Client: An arginine flanked by hydrophobic side chains marks this site on the Ty3 transposon capsid-like protein domain-containing protein of Austropuccinia psidii MF-1.

The target sequence is: MKAPECFDGTQPFKVRNFIQSCQLIFHNDPENFSEDRKKVLYATSFLVGRASKWIEPYLSNLKNKDSSYLLNSWPLFESQLLALFRDPNDFRKAEAELDGLRMKEGGYVALYISDFRSLALIIGDWGERALIHHFRKGLVSRILDQLASHLSNIDYLQDLMDVSLELNTRYHERQKEKNHHQEKKPEASKSNSSHHKNSSSSGHKK

The starting 70-residue minibinder is: SAEREQLTWIVQLFLIELKAQFERAREAGDRAGMREARDEYESDLDSYEGLLSEKTRRRARAFLERAKRV

Consultant: Every structure and effect on binding here is computed rather than measured. Each variant is compared with the reference, the best design so far.

Client: Are S to R at position 47 and S to A at position 53 beneficial together?

Consultant: Yes, they are predicted to be beneficial, and both enter the reference. In binder helix 2, S47 only grazes target Y69, whereas R47 forms a salt bridge with target D36, hydrogen-bonds to the N72 backbone and rests against S73. Loop position 53 has no steady contact either way, so arginine is the likelier contributor.

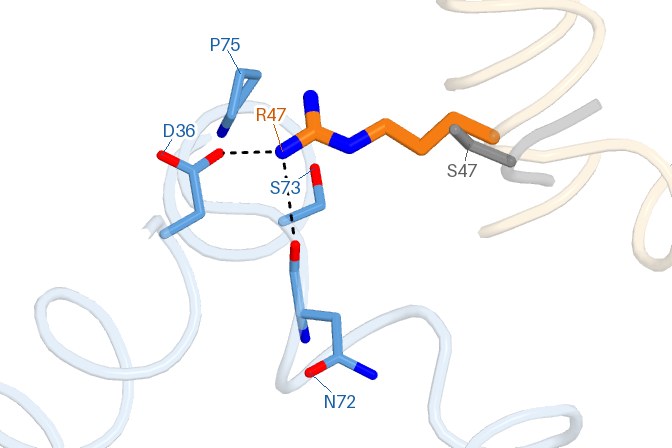
S to R at position 47, old side chain gray and new orange, with target D36, N72, S73 and P75 in blue. The close-ups each come from a single predicted structure, whose polar contacts are dashed; a bond that most other predictions lack is treated as absent in the text.

Client: Could you say whether A to S at position 60 is favourable?

Consultant: It is strongly unfavourable in the prediction, with no reliable bound arrangement. A60, in binder helix 3, has no steady target contact, so contacts don't explain this.

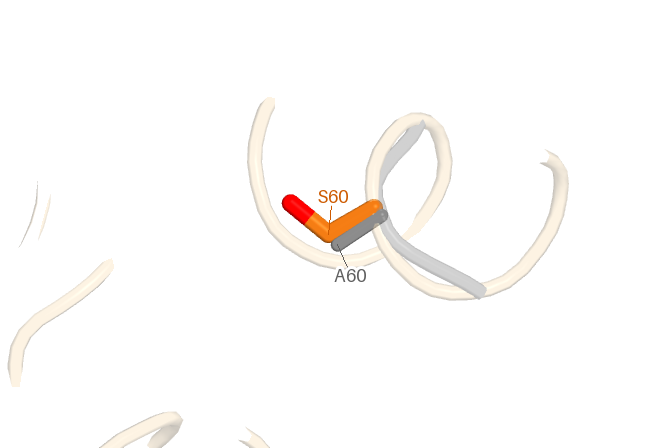
A to S at position 60, overlaid on the reference pose.

Client: How does W to I at position 9 alter the interaction?

Consultant: The modelled interaction is enhanced, making this the reference. In binder helix 1, tryptophan touches target L131 and L157; isoleucine meets G127, E128 and L131. Binder Q6 and Q12 gain hydrogen bonds, though E27 loses one. The smaller side chain may let the helix settle closer.

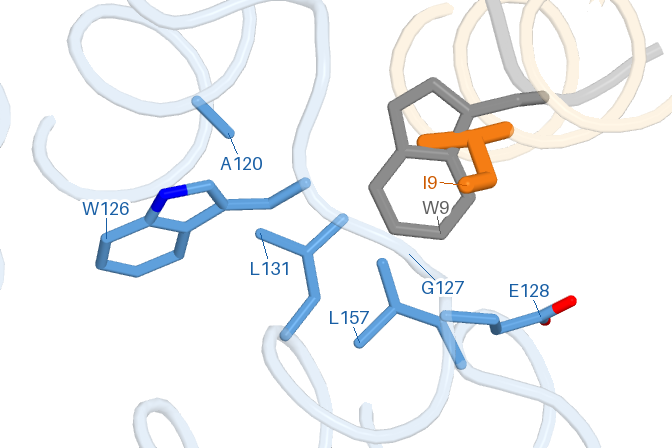
W to I at position 9, with target G127, E128, L131 and L157.

Client: Is R to Y at position 47 beneficial?

Consultant: No, it is predicted to be very detrimental, leaving no dependable pose. Uncharged tyrosine cannot replace the salt bridge to target D36, and its ring may fit poorly.

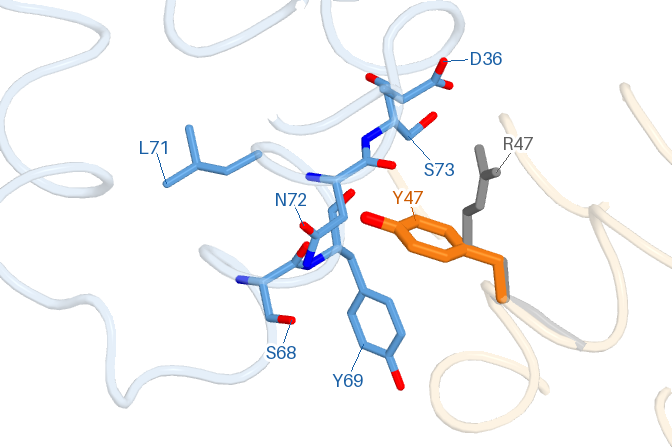
R to Y at position 47, overlaid on the reference pose with target D36, N72 and S73.

Client: Is L to V at position 13 favourable?

Consultant: No, it is computed to be highly unfavourable, and the binder's placement becomes uncertain. Binder L13 lies against target R117, L121 and M161; valine probably cannot reach across that patch.

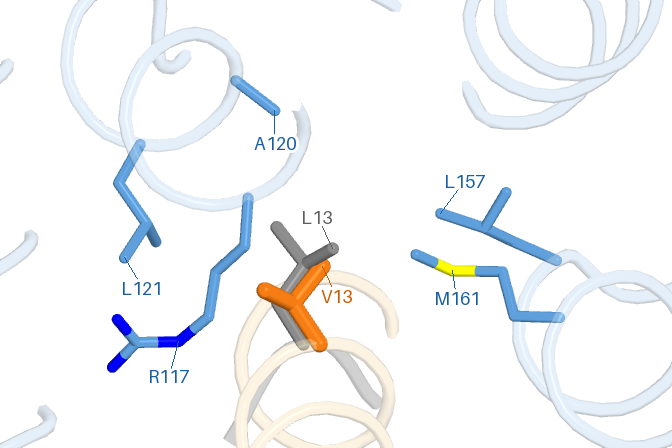
L to V at position 13, overlaid on the reference pose with target R117, L121 and M161.

Client: What do I to L at position 10 and K to I at position 19 do together?

Consultant: The predicted interaction is greatly diminished, with no trustworthy pose. Binder I10 fits against target L76, S79 and L121, while binder K19 pairs with target D162. Altered shape, lost charge or both could be responsible.

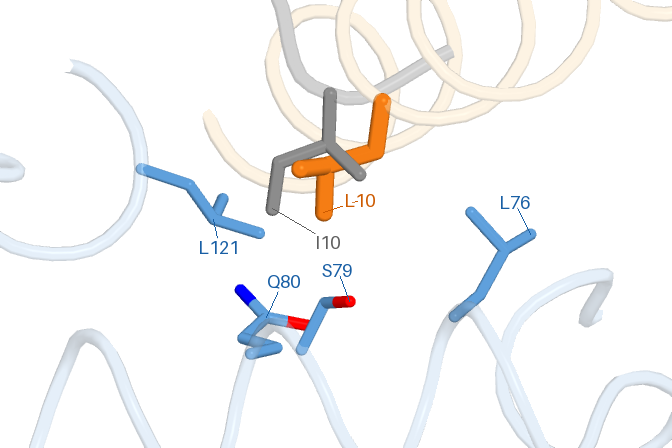
I to L at position 10, with target L76, S79, Q80 and L121.

Client: Can E to L at position 23 be regarded as beneficial?

Consultant: No, it is predicted to be inconsequential, so the reference stands. Either side chain leans on target L165, suggesting that extra hydrophobicity adds little here.

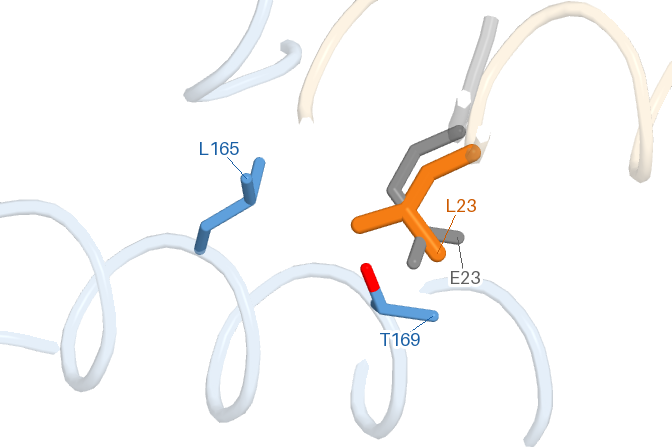
E to L at position 23, with target L165 and T169.

Client: Would L to V at position 51 be favourable?

Consultant: It is neutral in the model and is not kept. Valine mostly withdraws from target Y69, and binder R4 loses target D66. Binder E3 gains hydrogen bonds to target Y58 and Y69, which may compensate.

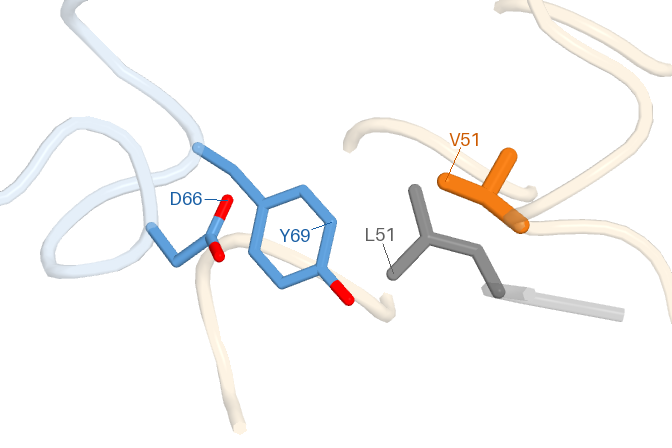
L to V at position 51, with target D66 and Y69.

Client: How does R to A at position 47 affect the interaction?

Consultant: The computed interaction is diminished. Alanine loses the bridge to target D36 and merely brushes N28, while binder R4 loses target D66. Together with the tyrosine result, this suggests the positive charge matters.

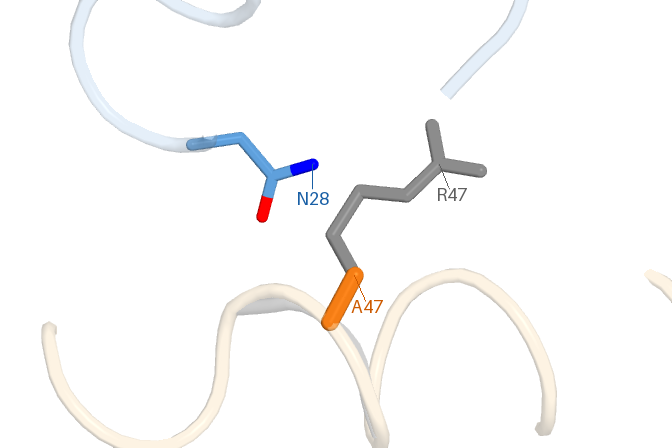
R to A at position 47, with target N28 and the reference overlaid on the new pose.

Client: Are I to F at position 9 and Q to R at position 12 beneficial?

Consultant: No, the pair is predicted to be severely detrimental. Phenylalanine keeps target L131 but loses G127 and E128. Arginine forms a salt bridge with target E128 but gives up glutamine's hydrogen bonds to the L157 and Q158 backbone. Added bulk may spoil the fit, though neither change is isolated.

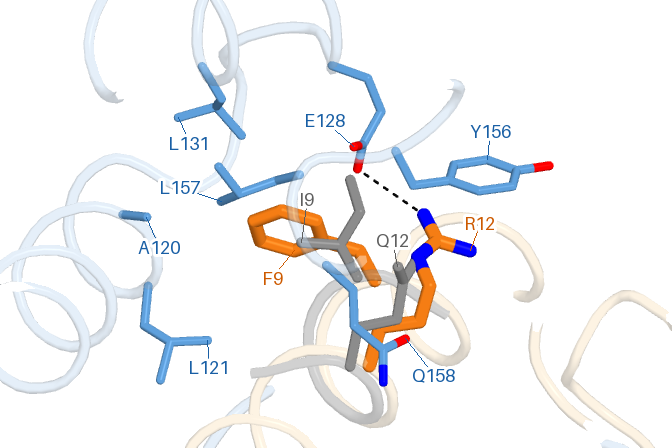
I to F at position 9 and Q to R at position 12, with target E128, L131, Y156 and Q158.

Client: Are Y to H at position 48 and K to H at position 55 favourable?

Consultant: No, together they are modelled as unfavourable. Binder Y48 touches and hydrogen-bonds to target S73, whereas H48 holds no steady contact. Position 55 only skims target D159 either way, so losing tyrosine is the more plausible cause.

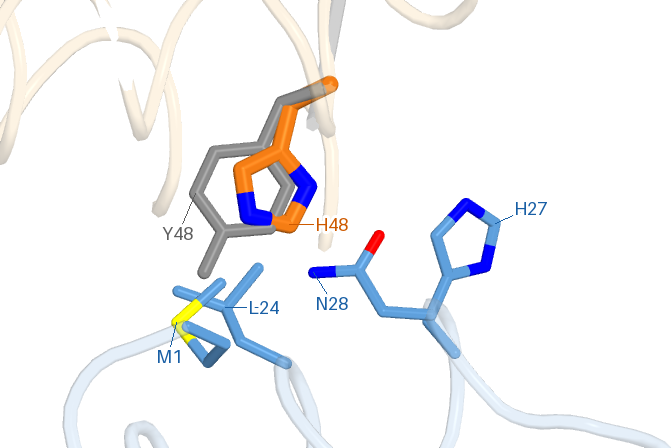
Y to H at position 48, with target M1, L24, H27 and N28 and the reference overlaid on the new pose.

Client: State how I to V at position 16 alters the interaction.

Consultant: The predicted interaction is enhanced, and this becomes the reference. Valine keeps target I113 and M161 and trades D162 for Q158. A smaller hydrophobic group may sit more comfortably beside those polar residues.

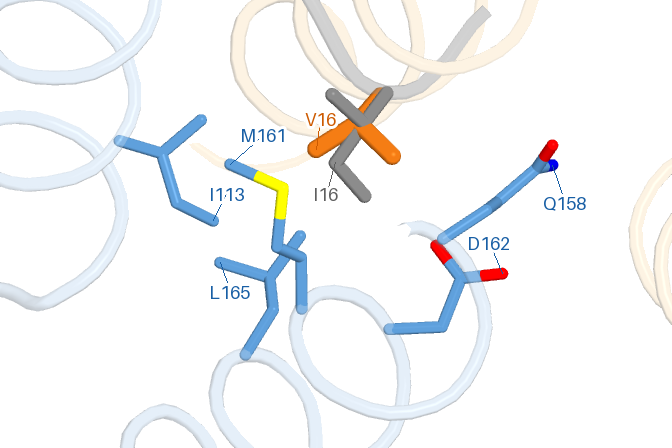
I to V at position 16, with target I113, Q158, M161 and D162.

Client: Is F to M at position 14 beneficial?

Consultant: No, it is computed to be very detrimental, and no convincing pose emerges. Binder F14 covers target P75 and L76, which probably suit a broad, rigid ring better than a flexible chain.

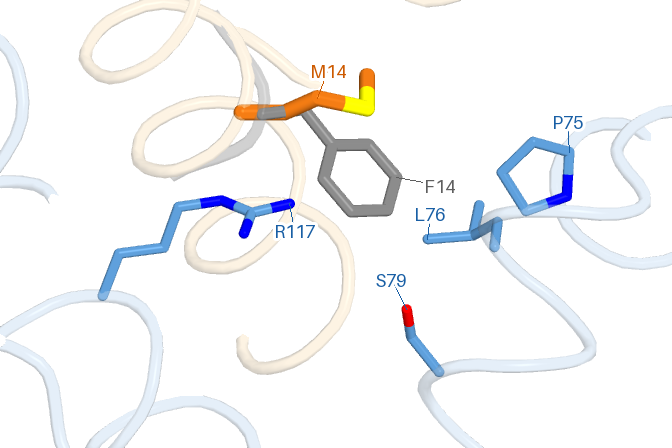
F to M at position 14, overlaid on the reference pose with target P75 and L76.

Client: Could you say whether E to D at position 17 is favourable?

Consultant: It is predicted to be neutral, so glutamate stays. The shorter aspartate gains a salt bridge with target R117, while it and binder R24 lose their hydrogen bonds to target S114. These effects may cancel.

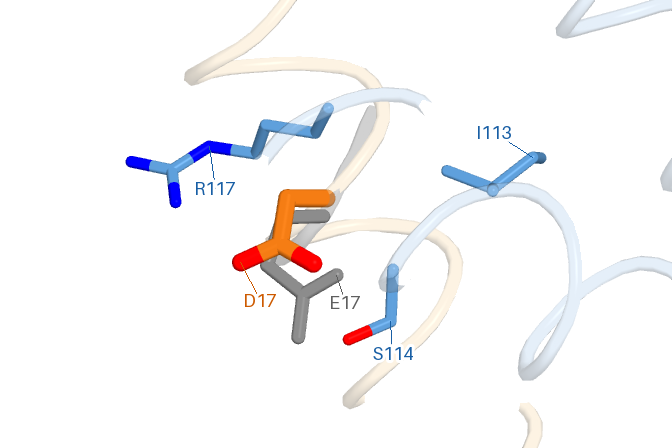
E to D at position 17, with target I113, S114 and R117.

Client: What does K to R at position 19 do?

Consultant: It enhances the modelled interaction and joins the reference. Both side chains bridge to target D162 and E166 and touch L165, but arginine also lies against D162. Its broader charged group may span the two acids better.

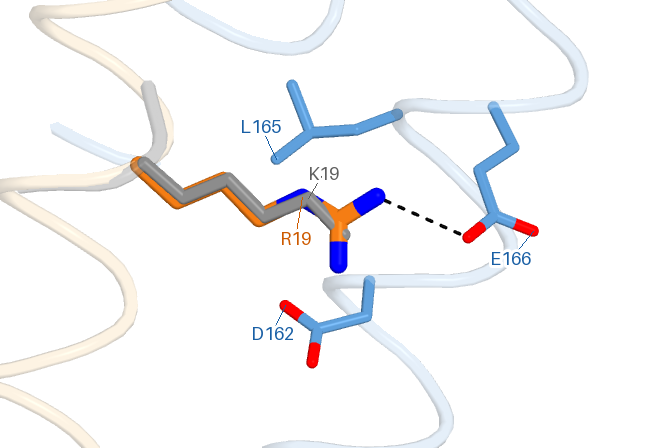
K to R at position 19, with target D162, L165 and E166.

Client: Can L to F at position 51 be considered beneficial?

Consultant: No, it is expected to be detrimental. Leucine's contact with target Y69 disappears, and phenylalanine finds no steady partner. Since valine is tolerated with little contact, the ring's bulk is the likelier problem.

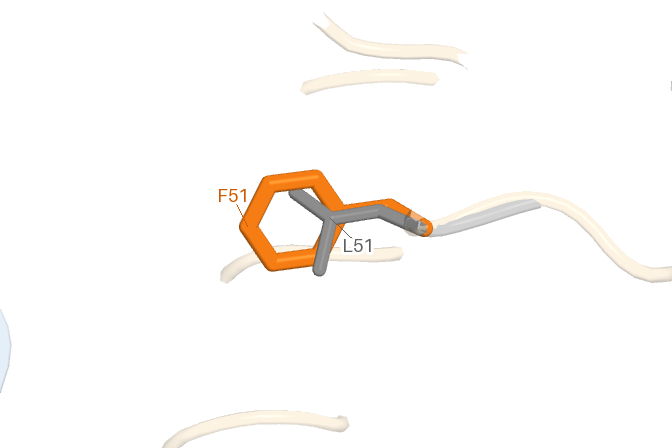
L to F at position 51, with the reference overlaid on the new pose.

Client: Is I to N at position 10 favourable?

Consultant: No, the prediction is unfavourable. Isoleucine nestles among target L76, S79, Q80 and L121, which asparagine hardly reaches. A polar amide probably suits the two leucines poorly.

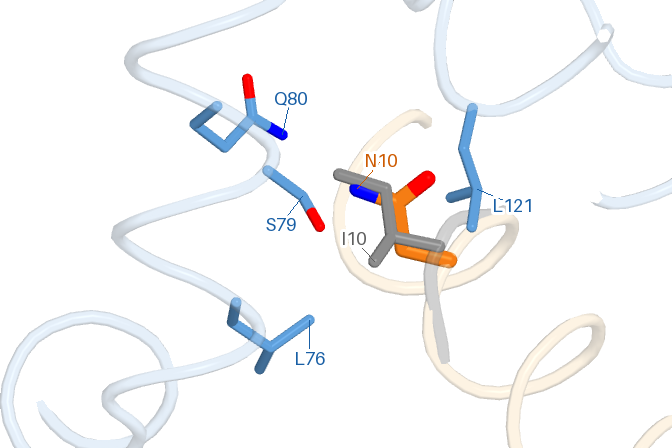
I to N at position 10, with target L76, S79, Q80 and L121.

Client: Which design is best overall?

Consultant: The one carrying I9, V16, R19, R47 and A53. Its predicted binding is far better than the start's, with a confidently modelled interface.

Its sequence is: SAEREQLTIIVQLFLVELRAQFERAREAGDRAGMREARDEYESDLDRYEGLLAEKTRRRARAFLERAKRV

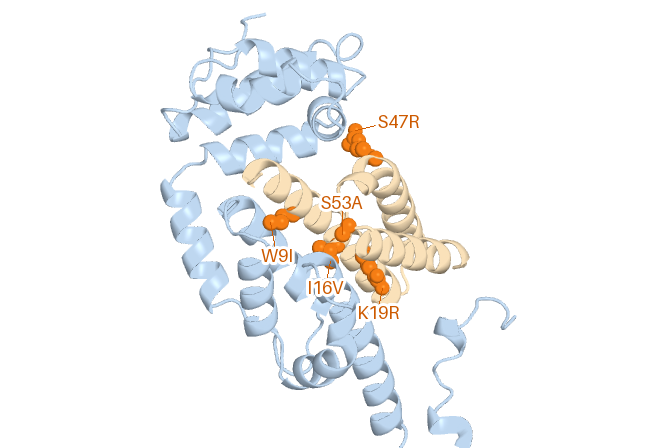
The final complex, target pale blue and binder pale orange, with side chains that differ from the start as orange spheres.

Client: What does this target want from a binder?

Consultant: The predictions favour a closely fitted hydrophobic face on binder helix 1: I10 against target L76 and L121, L13 against target R117 and M161, and aromatic F14 over target P75 and L76. Compact branched side chains suit binder positions 9 and 16.

Around that face, they favour arginine at binder position 19 for target D162 and E166, and at 47 for target D36. Hydrogen-bonding binder Q12 and Y48 look worth keeping, though each is changed only in a pair. Binder positions 17, 23 and 51 tolerate aspartate, leucine and valine respectively.

They argue against large rings at binder positions 9, 47 and 51, shortening L13, making position 10 polar, removing the ring at 14 and, for reasons the contacts leave open, serine at 60.